The target is a DUF1934 domain-containing protein from Veillonellaceae, possibly just one domain of it: MLKPVVVKIHSIQQDEIGKKTEFELVSTGTAHVQGDTQYIRYDERMMSEMDGVNTLVKVFPDQSISLVRTGKIHQHHDFRKGQEEDSIYALEDGDFQLHTKVYECQVDMQDGIGTIHLEYNLSLEGMFYNYTKLTITVQEDRA

The starting design is a 92-residue minibinder: SPIEVEFSEPLPPDVEPLVRELLRALVSDLADQIRVFALLRRIVRSGVESFELTAVIRHDGKVVATAEVRKVGDRLRILIRSPKGYLRVRVQ

Co-folded model of the target and the binder:
């Protein structure tokens, strides 16, 4: 059964020279549990649900998550403390190698409700670097 | 159909296309973080010291969001609101 939720995404990103950018997104979505996995879906777009990017967060019992984006772009990121990963960042102009290193992945989620805290860095083929602190908060959207 | 941005007042030509593209990206393609960061950086470093305005964002003629944008020196603040929620961006 899909549970309506409010999802708050708060990130602070710091680039190679220390410049900070803060994002705060509040949007609605759904949560459900199947087996030991919790699933949270929300839109990162401010427009119609029919277009754009849909985000799925899978929460596993082992303090790890997967973040899957589909639609206009396709991304799959696994987050587990200590994980290092190479992936492809796909643009219309070409594909670029993206390197991710995860420093923290703290999951406090039950029945699709709770908080996830991530700390990780990203680099794009040595041309781009940022360090991200990301908090995802999921609350039930009760009428 | 493309996303259209209507500003409350004119922007300097050096920065207007960047703000337009940034607002389009924030409302429909926030997941393209590398592009979003590139646009933010170019706006902050644009040489335009300050501006403050609002925007109406349309898709297929319909208003899908509104935005408030303020730059003072190297600091940039954006607030986008829609029926689905809001997005706040701060470069400090």
């Amino acid at each position: 059964m899909l549970k309506p939720v409010v999802v708050k995404i708060h990130s602070i990103q710091q680039d190679e020279i220390g410049k900070k950018t803060e994002f705060e997104l509040v949007s609605t979505g759904t949560a459900h549990v199947q087996g030991d996995t919790q699933y949270i879906r929300y839109d990162e777009r401010m427009m119609s649900e029919m277009d754009g990017v849909n985000t799925l967060v899978k929460v596993f019992p082992d303090q790890s998550i997967s973040l899957v984006r589909t639609g206009k772009i396709h991304q799959h990121h696994d987050f587990r403390k200590g994980q290092e990963e190479d992936s492809i960042y796909a643009l219309e102009d070409g594909d670029f190698q993206l390197h991710t290193k995860v420093y923290e992945c703290q999951v406090d989620m039950q029945d699709g409700i709770g908080t996830i805290h991530l700390e990780y860095n990203l680099s794009l083929e040595g041309m781009f670097y940022n360090y991200t602190k990301l908090t995802i908060t999921v609350q039930e959207d009760r009428a | 159909s493309p996303i259209e941005v209507e500003f409350s007042e004119p922007l300097p030509p050096d920065v207007e296309p960047l703000v337009r593209e940034l607002l389009r990206a924030l409302v429909s393609d926030l997941a393209d973080q590398i592009r979003v960061f590139a646009l933010l950086r170019r706006i902050v470093r644009s040489g335009v010291e300050s501006f403050e305005l609002t925007a109406v964002i349309r898709h297929d003629g319909k208003v899908v969001a509104t935005a408030e944008v303020r730059k003072v020196g190297d600091r940039l603040r954006i607030l986008i609101r829609s029926p689905k929620g809001y997005l706040r961006v701060r470069v400090q």

The binder's last strand pairs with the target strand running from Lys20 to Val26, and binder Arg88 and Arg90 form salt bridges to target Glu24 and Glu22. The binder's second helix covers a largely hydrophobic patch around target Phe23, Tyr89 and Leu124, while several other binder residues gather around a target loop carrying Met46 and Met47. All structures and binding calls here are predicted, not measured.

Each round applies one or more swaps to the current lead, meaning the best binder so far. Round 1 makes A31V in the starting design, where the loop alanine rests against target Val53 and Ile73. The prediction: essentially no change in binding. Valine keeps Ile73 and trades Val53 for target Arg69. There seems to be room for a slightly larger side chain but no reward for it, and the swap is not kept.

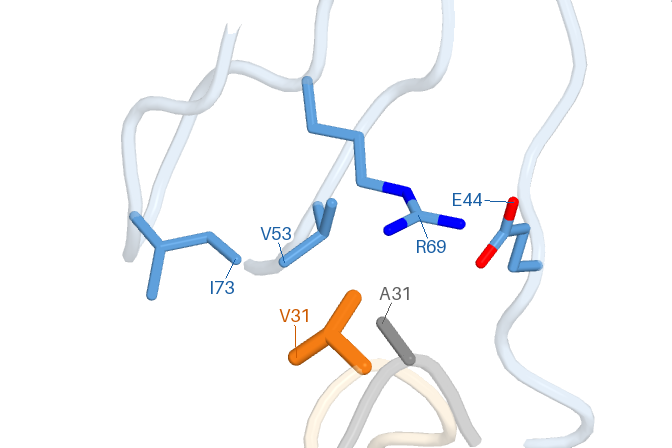
A31V beside target Glu44, Val53, Arg69 and Ile73, with the old side chain in gray, the new one in orange and target residues in blue. Only one of the repeated predictions is pictured each time, with dashes for its possible hydrogen bonds; the text goes by what most predictions agree on, which may be fewer bonds.

Round 2 combines V27Y, Q33P and V36S. Val27, on the first helix, touches target Met46 and Met47 and shares a backbone hydrogen bond with Met46. On the second helix, Gln33 grazes the target and Val36 contacts its Phe23. The computed binding call is a loss. Tyr27 holds only Met47, Ser36 lets go of Phe23, and Pro33 sits against target Tyr89. Thinner hydrophobic contact in both regions is a plausible cause, though no one swap can be blamed.

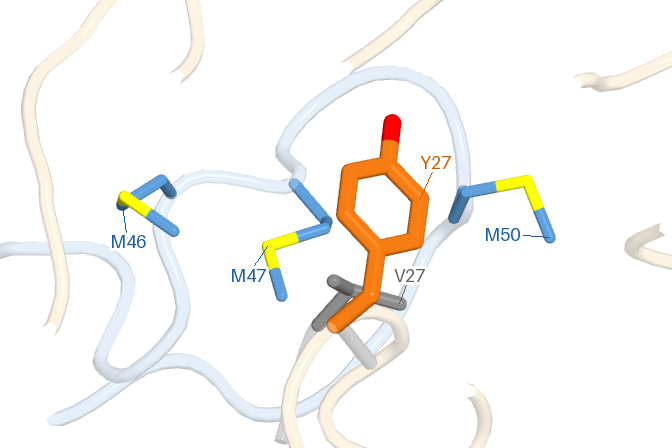
V27Y with target Met46, Met47 and Met50.

Round 3 tries D32S, R41H and S82L. Asp32 lightly touches target Tyr89 and Leu91, Arg41 has no lasting partner, and Ser82, on the fourth strand, sits against target Met46 and hydrogen-bonds to its backbone. The set is predicted to be highly detrimental to binding. Ser32 contacts Tyr89, but Leu82 disengages, and binder Val27 also loses its backbone bond to Met46. Leucine has no hydroxyl and needs more space, so it may unseat the methionine loop, although its effect is not isolated.

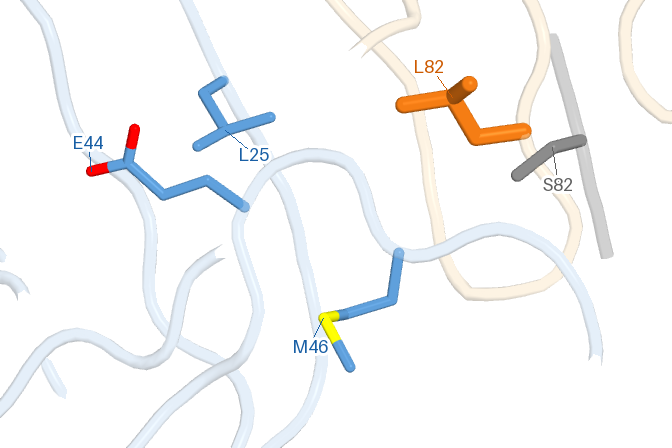
S82L with target Leu25, Glu44 and Met46.

Round 4 brings A31K, V89K and Q92H. Ala31 touches target Val53 and Ile73, binder Val89 lies on target Phe23, and the terminal Gln92 makes backbone hydrogen bonds to target Lys19 and Lys20. The modelled result: a much worse binder. His92 keeps those bonds and adds one to target Glu22, but Lys31 only skims target Arg69. Lys89 stays on Phe23, while binder Leu30 and Val36 leave it. Placing positive charges beside an arginine and within a hydrophobic cluster could both be costly.

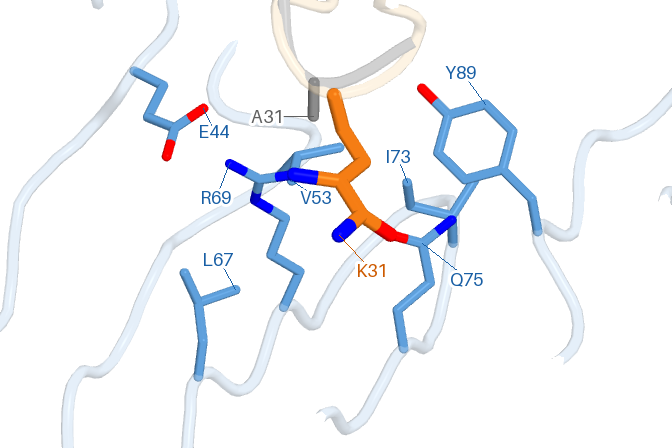
A31K among target residues including Val53, Arg69, Ile73 and Tyr89.

Round 5 is H59R, at a second-strand histidine that touches target Met47. The predicted call is no real change. Arginine leans on target Met50 instead, so one methionine contact apparently substitutes for another. The current lead keeps histidine.

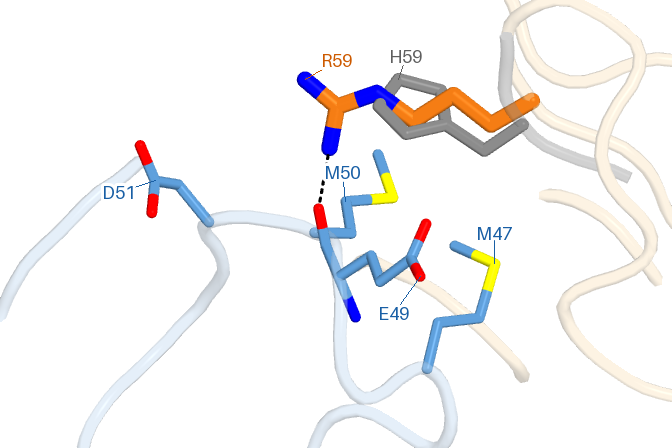
H59R with target Met47, Glu49, Met50 and Asp51.

Round 6 makes D29G, Q33E and R41Q. Asp29 brushes target Val53, Gln33 brushes target Gln13, Phe23 and Tyr89, and Arg41 has no regular contact. Relative to the current lead, this is expected to be about neutral for binding. The new residues meet the target only faintly, which may be why they matter little, even though binder Phe37 slips off target Phe23. None is carried forward.

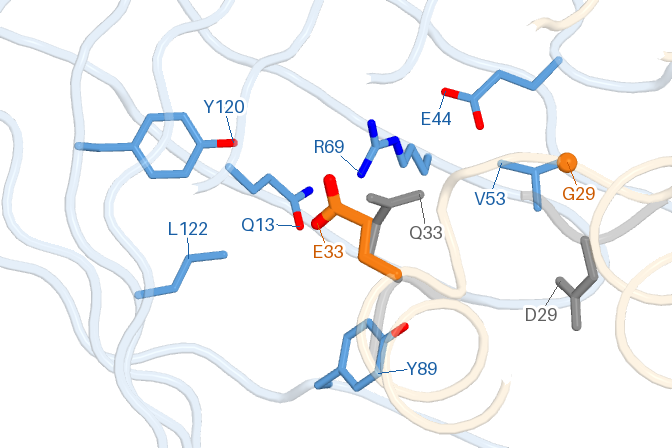
Q33E and D29G with target residues including Gln13, Glu44, Val53, Arg69 and Tyr89.

Round 7 combines F37L, L40R and L87I. On the second helix, Phe37 covers target Gln13, Thr21 and Phe23, and Leu40 just reaches the latter pair. Leu87, on the pairing strand, rests on target Leu25. The prediction: a far worse binder. Leu37 shifts to target Phe128 and Asn130, Arg40 hydrogen-bonds to Gln13, and Ile87 adds target Phe23 and Met46, while binder Val36 loses Phe23. The new contacts may reflect a disturbed fit between helix and target.

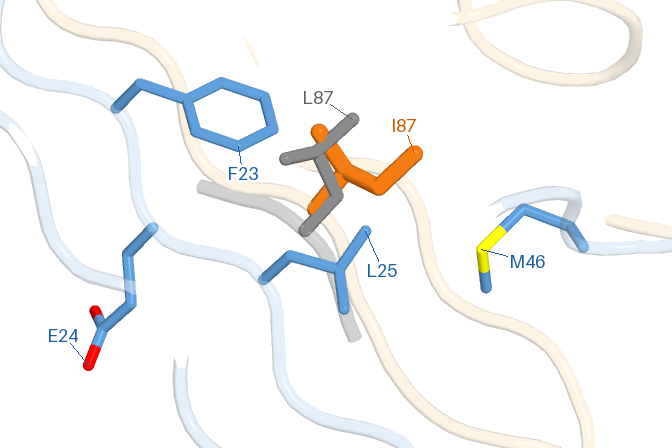
L87I with target Phe23, Glu24, Leu25 and Met46.

Round 8 is Q92E, at the terminal residue whose backbone bonds to target Lys19 and Lys20. The computed call is roughly no change. Glu92 retains only the Lys20 bond, suggesting that the Lys19 bond is dispensable. Glutamine stays.

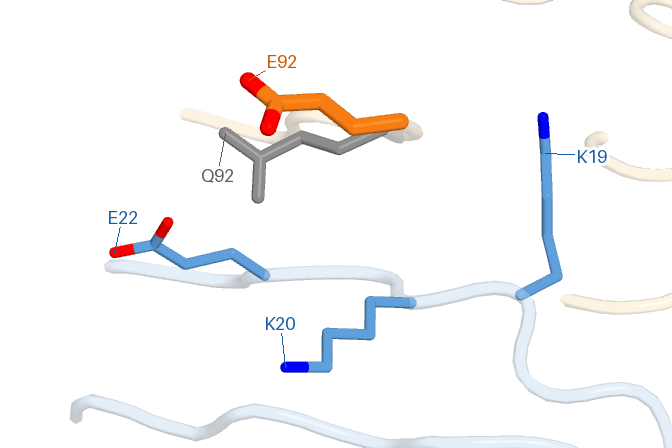
Q92E with target Lys19, Lys20 and Glu22.

Round 9 tries I3V, I34D and R90Y. Ile3 touches target Met47, Ile34 nestles against target Tyr89 and Leu124, and Arg90 forms the salt bridge to target Glu22. These swaps are predicted to be detrimental to binding. Val3 keeps Met47 and adds target Met50, Asp34 makes only glancing contact with target Phe128, and Tyr90 keeps the backbone pairing without the salt bridge. A carboxylate suits a hydrophobic patch poorly, so I34D is a reasonable suspect, though the lost charge pair may contribute.

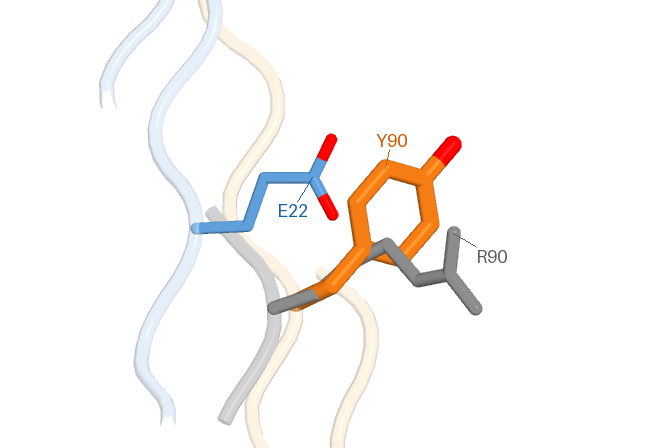
R90Y with target Glu22.

Round 10 is Q92N, shortening the glutamine that sits by target Lys19 and Lys20. The modelled result: about the same binding. Like glutamate, asparagine preserves the backbone bond to Lys20, an interaction that needs no particular side chain. The swap is not adopted.

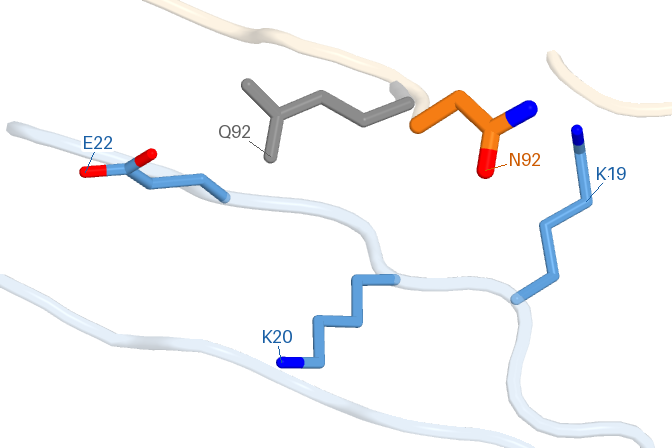
Q92N with target Lys19, Lys20 and Glu22.

Round 11 brings Q33R, R45D and L87F. Gln33 skims target Gln13, Phe23 and Tyr89, binder Arg45 just reaches target Ile17, and Leu87 sits on target Leu25. The predicted binding call is a large loss. Arg33 gains a salt bridge to target Glu44 but lies near the like-charged target Arg69, and Asp45 has no stable contact. Phe87 spreads across target Phe23, Glu24 and Leu25, while binder Leu30 moves from Phe23 to Leu25. Charge repulsion and crowding by the ring are both possible explanations.

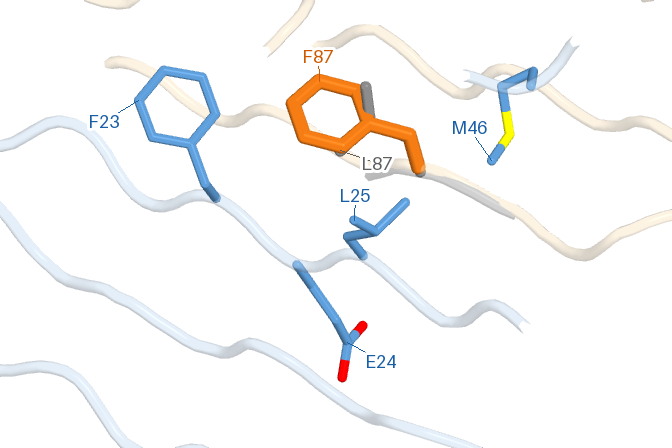
L87F with target Phe23, Glu24, Leu25 and Met46.

Round 12 makes L87Y alone, again replacing the leucine on target Leu25. It is predicted to be strongly detrimental to binding. Tyrosine touches both Leu25 and target Phe23, and a new salt bridge between binder Arg41 and target Asp15 does not rescue it. Ile, Phe and Tyr at position 87 all reach Phe23 and all appear in large predicted losses, though only tyrosine is tested alone. Since isoleucine is no bigger than leucine, shape may matter here as well as size.

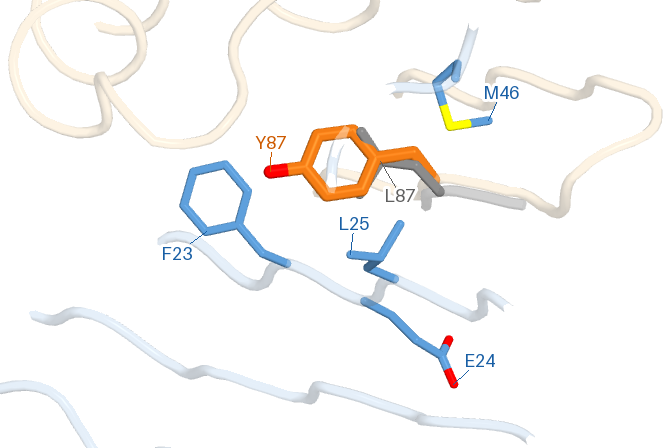
L87Y with target Phe23, Glu24, Leu25 and Met46.

Round 13 is P2S, near the binder's N-terminus, where proline makes no consistent target contact. The prediction: no appreciable change in binding. Serine is equally uninvolved, and a salt bridge appearing between binder Asp29 and target Lys72 brings no evident benefit. The starting design is still the current lead.

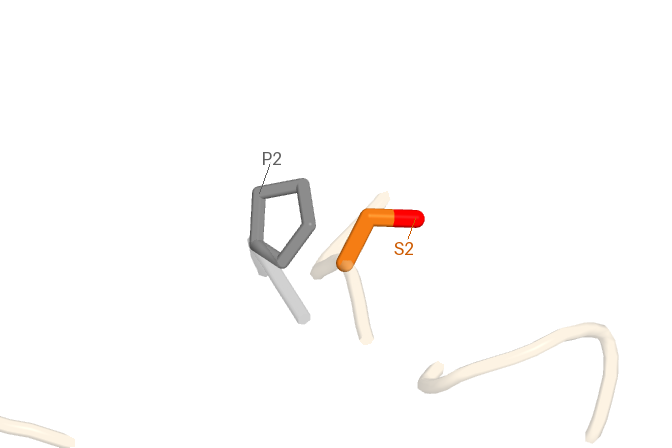
P2S, with no target residue near enough to draw.

Round 14 combines D32S, R41A and Q92R. Asp32 grazes target Tyr89 and Leu91, Arg41 lacks a steady partner, and Gln92 bonds to target Lys19 and Lys20. The computed call is a loss. Ser32 and Ala41 stay much as uninvolved as before, while Arg92 drops the Lys19 bond and takes over the salt bridge to target Glu22 from binder Arg90. The arginines may be competing, but D32S also features in round 3, so the cause remains open.

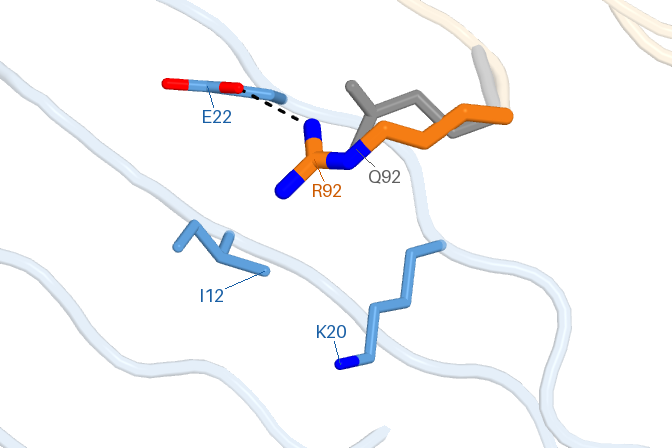
Q92R with target Ile12, Lys20 and Glu22.

Round 15 is F37H, at the helix position covering target Gln13, Thr21 and Phe23. Relative to the current lead, it is predicted to be beneficial for binding. Histidine keeps those contacts, adds target Phe128 and hydrogen-bonds to target Gln13 and Asn130. This spot mixes aromatic and polar groups, so a flat ring that can also hydrogen-bond probably suits it better than phenylalanine or leucine. The F37H design becomes the current lead.

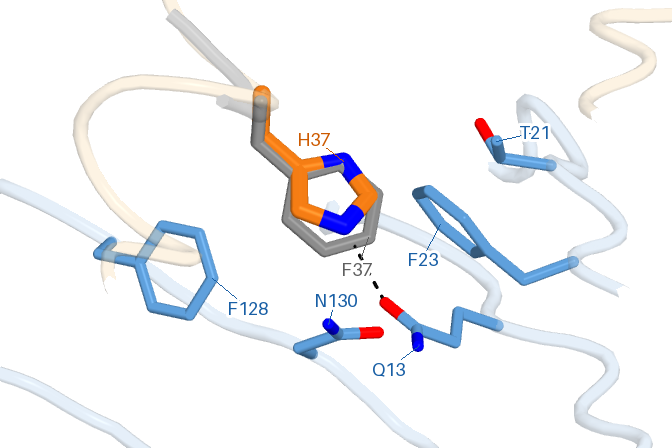
F37H with target Gln13, Thr21, Phe23, Phe128 and Asn130.

Round 16 tries F7L, L30P and Q33L. In the current lead, Phe7 has no regular target contact, Leu30 touches target Phe23, and Gln33 hydrogen-bonds to target Gln13 and, through its backbone, to target Tyr89. The modelled result: a better binder. Leu7 stays out of the interface, Pro30 meets target Glu44, and Leu33 lightly touches a group including target Tyr89, Leu122 and Phe128. Elsewhere, binder Asp32 gains a hydrogen bond to Tyr89, binder Ile34 contacts target Leu124, and binder Lys84 bonds to the backbone of target Glu49.

Proline may stiffen the loop leading into the second helix, and leucine may suit its largely nonpolar neighbours, but the credit belongs to the set. All three swaps are carried forward.

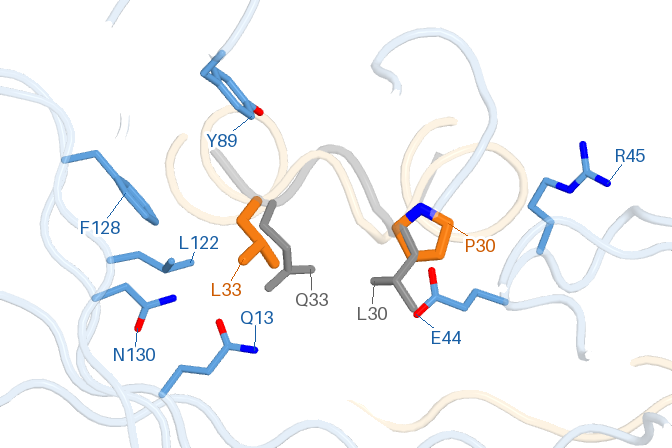
Q33L and L30P with target residues including Gln13, Glu44, Tyr89, Leu122 and Phe128.

Round 17 makes A31G, R90K and Q92H. Ala31 now touches target Arg69 and bonds through its backbone to target Gln75, Arg90 pairs with target Glu22, and Gln92 bonds to target Lys19, Lys20 and Glu22. The predicted call is about no change. Gly31 makes only faint contacts, Lys90 keeps the backbone pairing but no salt bridge, and His92 keeps the terminal bonds while settling against Lys20. Either gains offset losses or the Glu22 salt bridge matters little. These swaps are not kept.

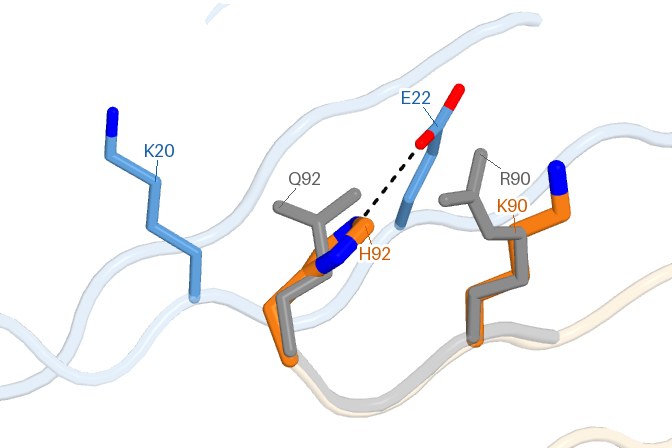
Q92H and R90K with target Lys20 and Glu22.

The best design overall comes from round 16, carries F7L, L30P, Q33L and F37H, and is predicted to bind far better than the start, with a confidently modelled interface: SPIEVELSEPLPPDVEPLVRELLRALVSDPADLIRVHALLRRIVRSGVESFELTAVIRHDGKVVATAEVRKVGDRLRILIRSPKGYLRVRVQ

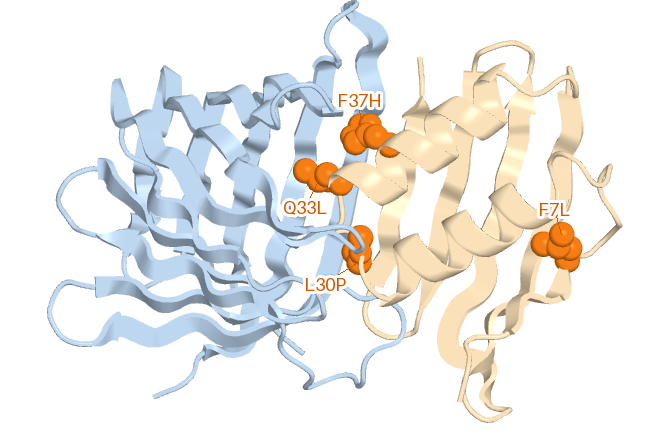
The whole final complex, with the target in pale blue, the binder in pale orange and side chains that differ from the start as orange spheres.

For this target, the predictions favor a binder strand paired along target Lys20 to Val26, with binder Leu87 on target Leu25, a nonpolar Val89 on target Phe23, and Arg88 and a basic residue at 90 facing the target's glutamates. On the second helix they favor hydrophobic side chains at 34 and 36 and histidine at 37, the only gain traced to a single swap. Pro30 and Leu33 are favored as a package with Leu7. Around target Met46 and Met47, the preferred designs keep binder Val27 and the small, hydrogen-bonding Ser82.

Binder positions 2, 59 and 92 tolerate some variation. The clearest thing to avoid is tyrosine at 87, and probably other replacements for that leucine. With less certainty, since the swaps come in groups, the predictions also disfavor charge at 34 or 89, lysine at 31, and bulk at 27 or 82.